# Side-Chain Substitutions in a Minibinder for Ribosome Recycling Factor

The target was ribosome recycling factor from Candidatus Kaiserbacteria.

Target sequence: MSDYDFKQFDGRLTAAREWLSREYSGIRTGRAATAVLDSVSVSAYGSVMSLKQVANIGVEDARTLRVQPFDSSLLKDVERGVSASNLGLGISSDGVVVRVTFPELTSERRAEFIKIAKGKLEEARATMRVARDEARKDIQEKERASELTEDDKFQLLEEVQKKADAMNEECGKMFEKKEKEMSA

Starting binder: SDEREEEIAELANMFQMQADFDPDLDEDEALDLFERLIEDPDDEEAFNELRDLLEDELERLLDEFDDNQ

Predicted complex (target, then binder):
Amino acid sequence: MSDYDFKQFDGRLTAAREWLSREYSGIRTGRAATAVLDSVSVSAYGSVMSLKQVANIGVEDARTLRVQPFDSSLLKDVERGVSASNLGLGISSDGVVVRVTFPELTSERRAEFIKIAKGKLEEARATMRVARDEARKDIQEKERASELTEDDKFQLLEEVQKKADAMNEECGKMFEKKEKEMSA
Amino acid sequence: SDEREEEIAELANMFQMQADFDPDLDEDEALDLFERLIEDPDDEEAFNELRDLLEDELERLLDEFDDNQ
Repeated sequence: MSDYDFKQFDGRLTAAREWLSREYSGIRTGRAATAVLDSVSVSAYGSVMSLKQVANIGVEDARTLRVQPFDSSLLKDVERGVSASNLGLGISSDGVVVRVTFPELTSERRAEFIKIAKGKLEEARATMRVARDEARKDIQEKERASELTEDDKFQLLEEVQKKADAMNEECGKMFEKKEKEMSA
Repeated sequence: SDEREEEIAELANMFQMQADFDPDLDEDEALDLFERLIEDPDDEEAFNELRDLLEDELERLLDEFDDNQ
């Protein structure tokens, strides 16, 4: 019978994955991207107002912002404001919203961001390797102290490796998804 | 100019991408510089400051993950 508690080991693997998830998260992408447009000037209601005052600015996808006027009659005013903003962004309208598009990254710039994303993956993997090695050491020490049989040790070491490999694969898939998003 | 506006658009995309990966990026300073460029795209001081802010910080991030050979 094995009474080895994997809680600490499982927690450390999950923490590394959750850290990587937050580092790849789009939480701040929406804020930084939309904030670029906040102070764009729009002629509305006979005065000059900021875009933020007259429209909801949201993220539609990795390179596209969706600008929804609070008042649908302002659509042309909003479009003109963004067009005159000097930001050089792509602009289109479907009659309901204005879409603002960032240019594609150059190949060089994209490679730099992929390198950074890969570096964060390797940090997560290093954390998981440390957790795995410490769990293996603990299991080996308990077998030497006769708290575990040799058969228990073998089974527990296999389980430690299996859990580490599964989490490592999951983090690798997270990176592949992020890499694909940056390449679109 | 159209060329300057294209350069500003590239910095805007660079900025929003970097913000994903870099909690230490001074986003408020960058946004202040974008406001200046919205008012005057030929503001060379604002453009150069924005470019340097983003490129210097990106270089720092890249160095963090570079192999030390």

All structures and binding effects described here were computed, not measured.

## 1. Positions 14, 55 and 64

The first mutant combined p.Met14Phe, p.Glu55Leu and p.Glu64Asp, all in binder helices. Met14 had touched target Arg109, Glu55 had formed a salt bridge with it, and Glu64 had lain near the like-charged target Glu123. Predicted affinity fell sharply, so the starting binder remained the working design.

Phe14 additionally reached target Phe113, but Leu55 only grazed Arg109 and Asp64 made no lasting contact. The lost salt bridge was a plausible cause, though not an isolated one.

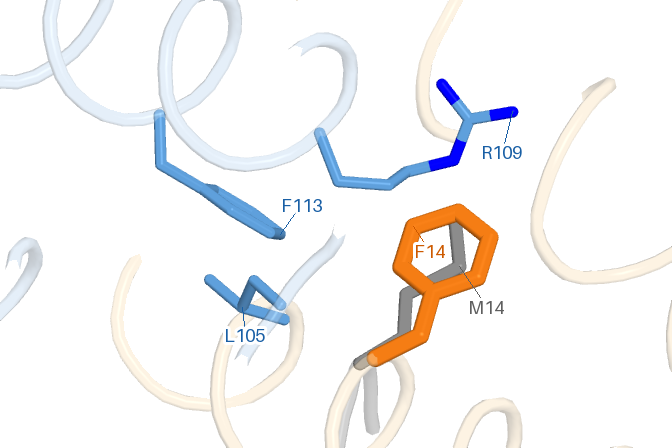
The p.Met14Phe site near target Leu105, Arg109 and Phe113, with the old side chain gray, the new one orange and target residues blue. Dashes in these pictures mark polar contacts in a single prediction; a bond that most other predictions lack is treated as absent in the text.

## 2. Position 9

In the first helix, p.Ala9Lys replaced a residue that rested against target Gly88 and Pro103 and shared a backbone hydrogen bond with target Leu87. It was predicted to be strongly deleterious.

Lys9 kept these neighbors but lost the bond, and binder Ile38 lost its own to target Asn86. A long side chain probably prevented close approach to this loop.

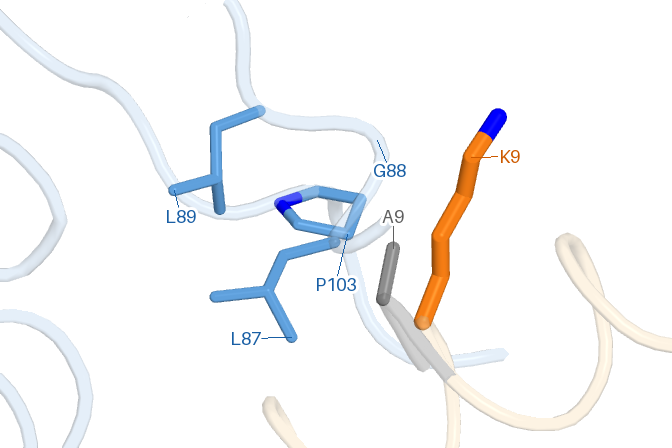
The p.Ala9Lys site beside target Leu87, Gly88, Leu89 and Pro103.

## 3. Positions 18, 31 and 64

This mutant carried p.Gln18His, p.Leu31Phe and p.Glu64Arg. On the target, Gln18 had touched Phe113, second-helix Leu31 had met Ala35 and Val36, and Glu64 had faced Glu123. The combination came out far behind in the prediction.

His18 retained its contact and Arg64 paired with Glu123, but Phe31 traded Val36 for Ala32. Binder Asp20 and Phe21 lost backbone hydrogen bonds, suggesting an unsettled fit that no single substitution could be blamed for.

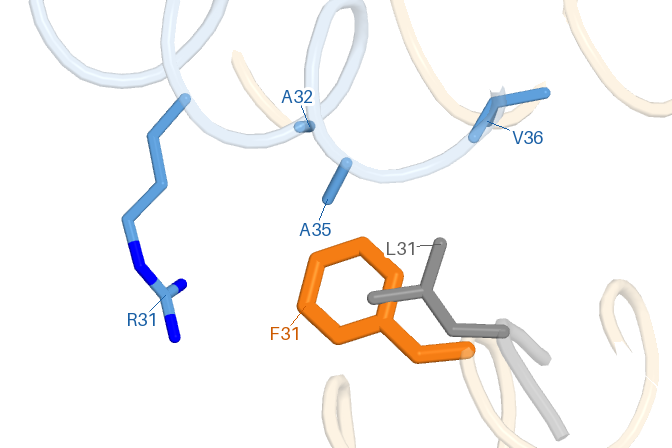
The p.Leu31Phe site with target Arg31, Ala32, Ala35 and Val36.

## 4. Position 41

The substitution p.Pro41Ala altered a binder loop residue that leaned on target Asn86. It was computed to be highly unfavorable.

The mutant could not be placed reliably on the target, leaving its contacts uncertain. Proline's rigid ring may have held the loop in shape.

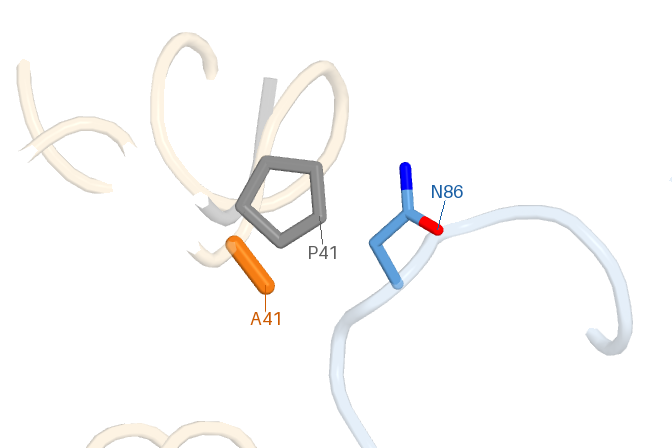
The p.Pro41Ala site near target Asn86, superimposed on the working design's pose.

## 5. Position 13

With p.Asn13Met, the first helix gave up a residue that touched target Phe102 and hydrogen-bonded to the backbone of target Pro103. Predicted affinity rose, and this mutant became the working design.

Met13 spread across target Arg63, Phe102, Pro103 and Leu105. Covering this largely nonpolar patch with a flexible, hydrophobic chain apparently outweighed the lost bond.

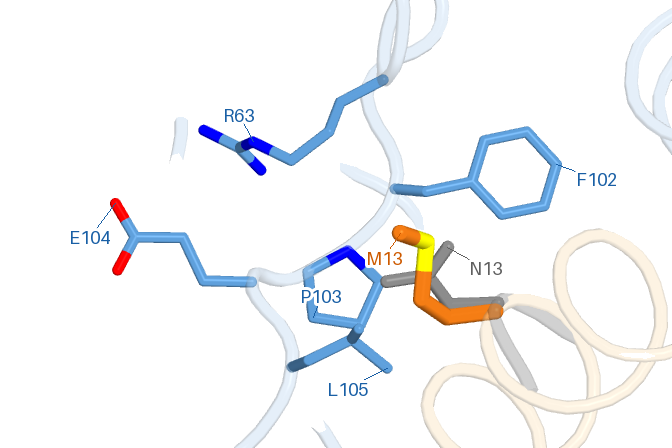
The p.Asn13Met site among target Arg63, Phe102, Pro103 and Leu105.

## 6. Position 5

Early in the first helix, p.Glu5Arg reversed the charge of a residue lying against target Asn86. It was predicted to be neutral and was not kept.

Arg5 added a hydrogen bond to Asn86, perhaps worth little where water could compete.

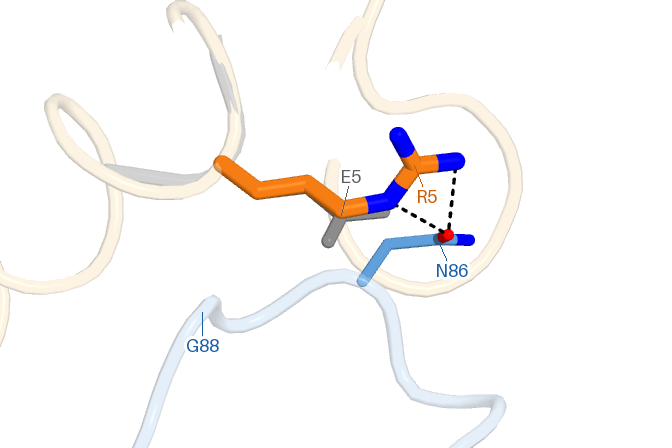
The p.Glu5Arg site near target Asn86 and Gly88.

## 7. Position 64

Next, p.Glu64Arg alone replaced the third-helix glutamate near target Glu123. Predicted affinity scarcely moved, and the working design stood.

Arg64 formed a salt bridge with Glu123 but approached the positive target Lys120, so attraction and repulsion may have cancelled. This suggested that mutant 3 had suffered from its other substitutions.

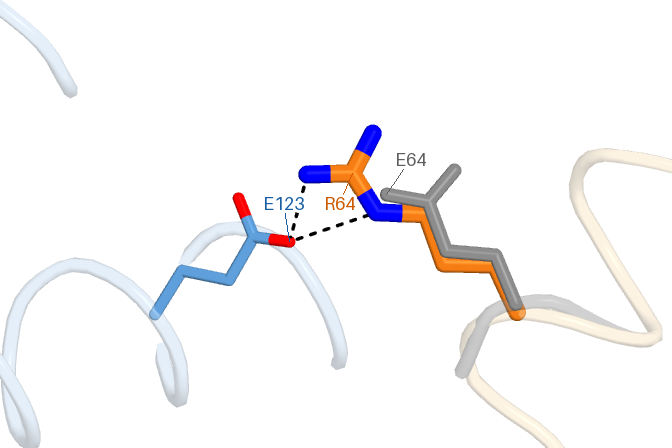
The p.Glu64Arg site opposite target Glu123.

## 8. Positions 14, 16 and 20

The first helix received p.Met14Phe, p.Gln16Val and p.Asp20Glu. On the target, Met14 had touched Arg109, Gln16 had met Thr29, Ala33 and Phe102, and Asp20 had bonded to Gly26, Arg28, Thr29 and Lys178. The set was predicted to be beneficial and entered the working design.

Phe14 added Phe113 and Val16 added Ala32, while Glu20 relinquished Gly26 but kept the hydrogen bonds to Arg28 and Thr29 and the Lys178 salt bridge. Better nonpolar packing was a likely reason, though credit could not be divided. Phe14 alone now seemed an unlikely explanation for mutant 1.

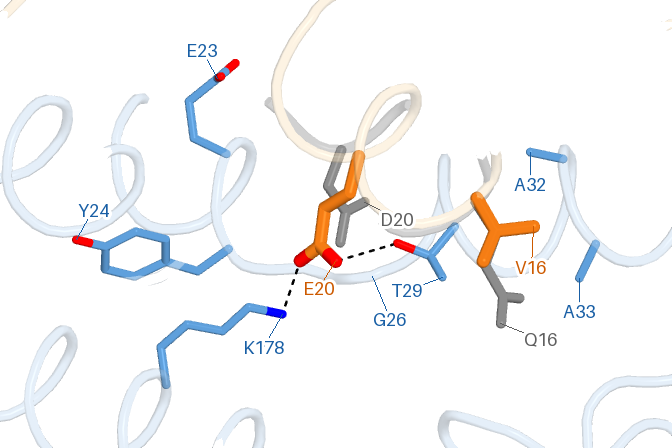
The p.Asp20Glu and p.Gln16Val sites with target Gly26, Thr29, Ala32, Ala33 and Lys178.

## 9. Position 69

At the binder's C-terminus, p.Gln69Leu replaced a residue with no persistent target contact. The prediction was essentially unchanged, and glutamine stayed.

Leu69 also remained unengaged, presumably leaving it nothing to bury.

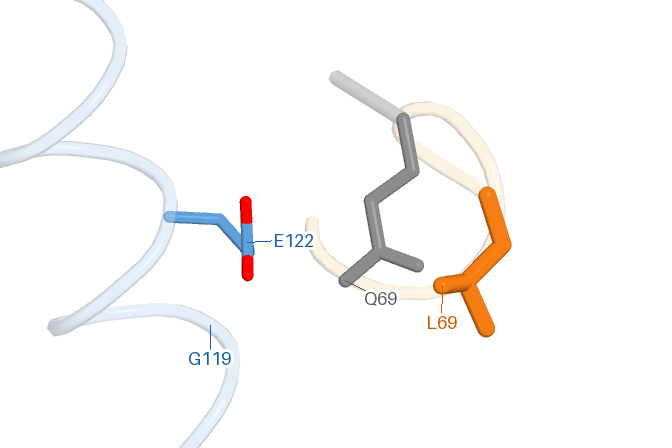
The p.Gln69Leu site with target Gly119 and Glu122.

## 10. Position 5

The substitution p.Glu5Arg was applied to the updated working design, where Glu5 still touched target Asn86. It was computed to be neutral and was left out.

The hydrogen bond to Asn86 reappeared, again without evident reward.

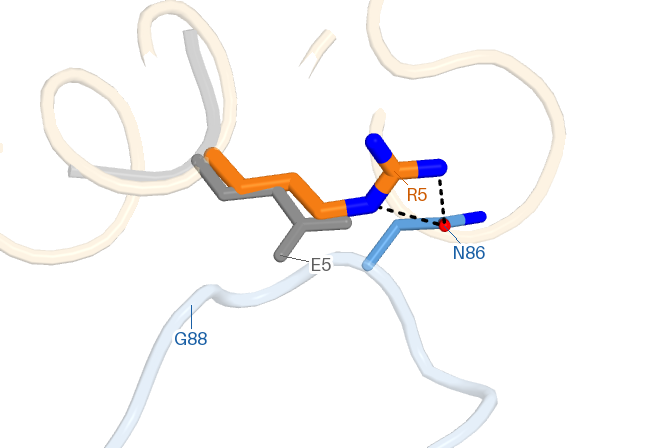
The p.Glu5Arg site beside target Asn86 and Gly88.

## 11. Positions 12, 20 and 35

This mutant joined p.Ala12Met, p.Glu20His and p.Glu35Lys. On the target, Ala12 had touched Phe102, Glu20 had engaged Arg28, Thr29 and Lys178, and Glu35 had met Ser39. Predicted affinity decreased greatly.

Met12 additionally reached target Val36, Leu87 and Leu89, and Lys35 kept Ser39. His20 made new hydrogen bonds but lost the Arg28 bond and the salt bridge. Binder Ala9 also lost its bond to Leu87, possibly because Met12 crowded that loop.

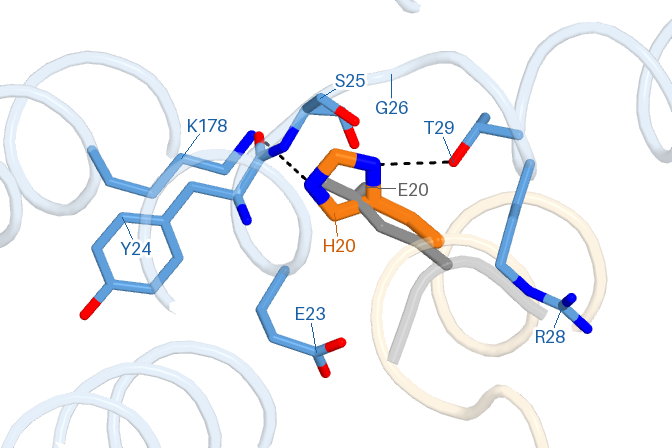
The p.Glu20His site among target Tyr24, Ser25, Arg28, Thr29 and Lys178.

## 12. Positions 5, 16 and 31

Here the substitutions were p.Glu5Asp, p.Val16Tyr and p.Leu31Ile. On the target, Glu5 had touched Asn86, Val16 had nestled among Thr29, Ala32, Ala33 and Phe102, and Leu31 had met Ala35 and Val36. Together they were computed to be very unfavorable.

Asp5 kept its contact, Tyr16 extended toward target Val59, Asp61 and Ala62, and Ile31 lost Val36. The bond between binder Ala9 and target Leu87 disappeared. Tyrosine's bulk may have displaced the helix, although it was not tested alone.

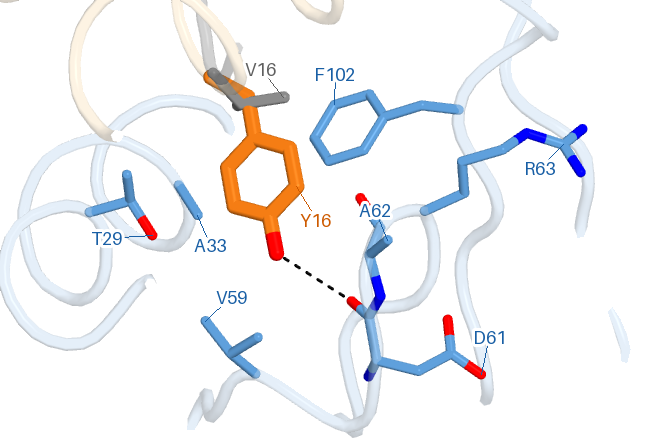
The p.Val16Tyr site with target Ala33, Val59, Asp61, Ala62 and Phe102.

## 13. Positions 12, 17 and 65

The mutant bore p.Ala12Leu, p.Met17Leu and p.Phe65Asp. On the target, Ala12 had touched Phe102, Met17 had spanned Leu105, Phe113 and Met182, and Phe65 had covered Ile116 and Gly119. In the prediction it came out far behind.

Leu12 gained neighbors, but Leu17 no longer reached Met182 and Asp65 only skimmed the target helix. Lost hydrophobic coverage probably contributed.

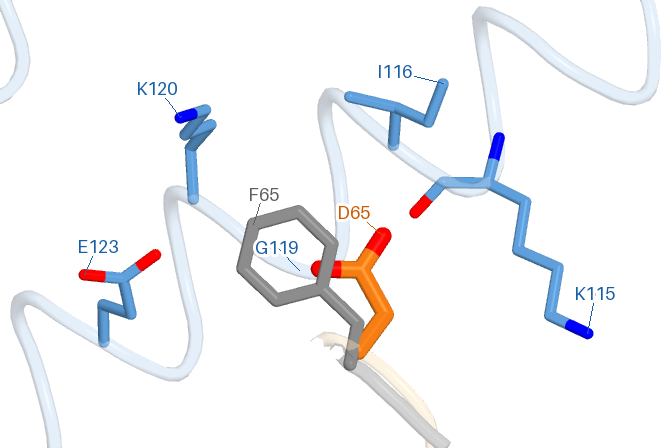
The p.Phe65Asp site facing target Lys115, Ile116 and Gly119.

## 14. Position 25

In a binder loop, p.Leu25Phe changed a residue without a stable target partner. Predicted affinity held about level, and leucine was retained.

Phe25 likewise found no partner, and small contact shifts nearby seemed inconsequential.

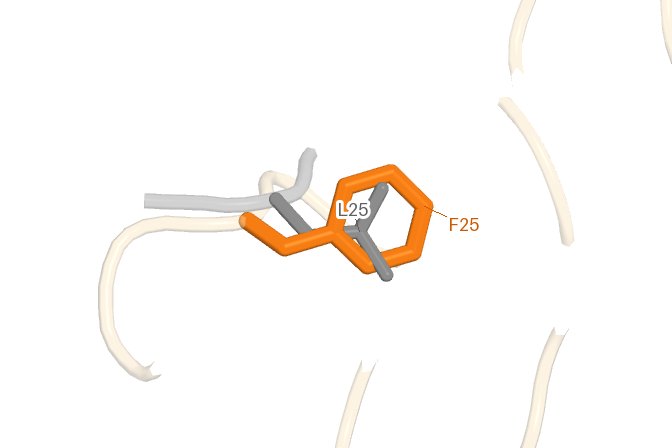
The p.Leu25Phe site, with no target residue near enough to draw.

## 15. Positions 9, 31 and 41

This mutant combined p.Ala9Leu, p.Leu31Phe and p.Pro41Asn. On the target, Ala9 had bonded to the Leu87 backbone, Leu31 had touched Ala35 and Val36, and Pro41 had met Asn86. Predicted affinity fell steeply.

Leu9 lost the backbone bond, Phe31 lost Val36, and Asn41 disengaged. Each position had changed in an earlier unfavorable mutant, so all could have contributed.

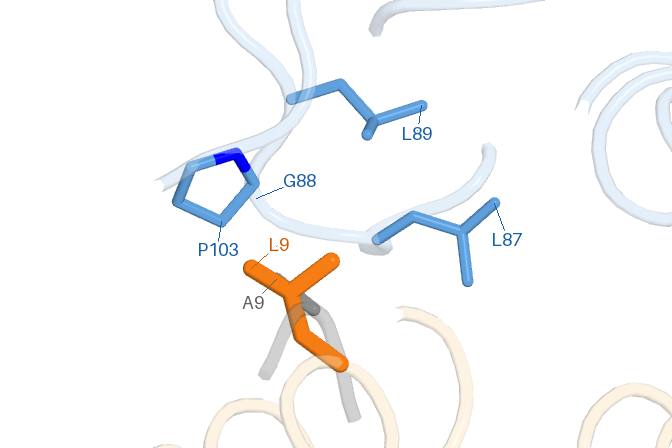
The p.Ala9Leu site beside target Leu87, Gly88, Leu89 and Pro103.

## What the target favored

The best design was mutant 8, carrying p.Asn13Met, p.Met14Phe, p.Gln16Val and p.Asp20Glu. It came out far ahead of the starting binder in the prediction, with a confidently modelled interface.

Final binder: SDEREEEIAELAMFFVMQAEFDPDLDEDEALDLFERLIEDPDDEEAFNELRDLLEDELERLLDEFDDNQ

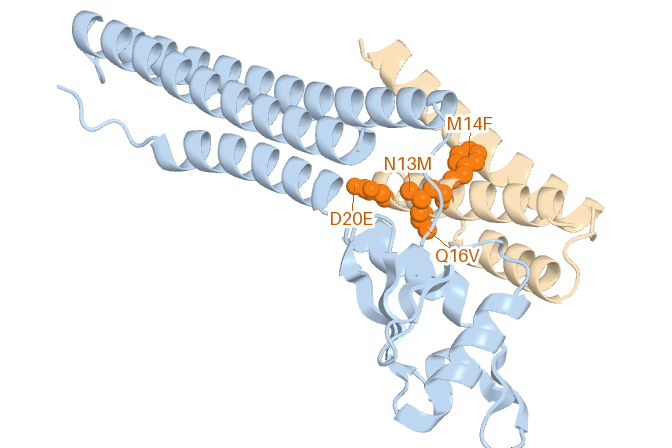
The final complex, with the target pale blue, the binder pale orange and side chains differing from the start as orange spheres.

The predictions favored a largely hydrophobic binder face, most clearly flexible Met13 over target Phe102, Pro103 and Leu105. Aromatic Phe14 and compact Val16 were favored as a set with acidic Glu20, which paired with target Lys178. Binder Met17, Phe21, Leu58, Leu61, Leu62 and Phe65 covered the surface around target Phe113 and Ile116, although only Met17 and Phe65 were varied.

The predictions also favored keeping small Ala9 and rigid Pro41 beside the target's Asn86–Gly88 loop. Evidence from combined substitutions suggested preserving small Ala12, Leu31 against target Val36, and acidic Glu55 opposite target Arg109. Changes at binder positions 5, 25, 64 and 69 offered no predicted gain alone. The changes to avoid were those that crowded close-fitting sites, broke backbone hydrogen bonds or stripped away hydrophobic coverage.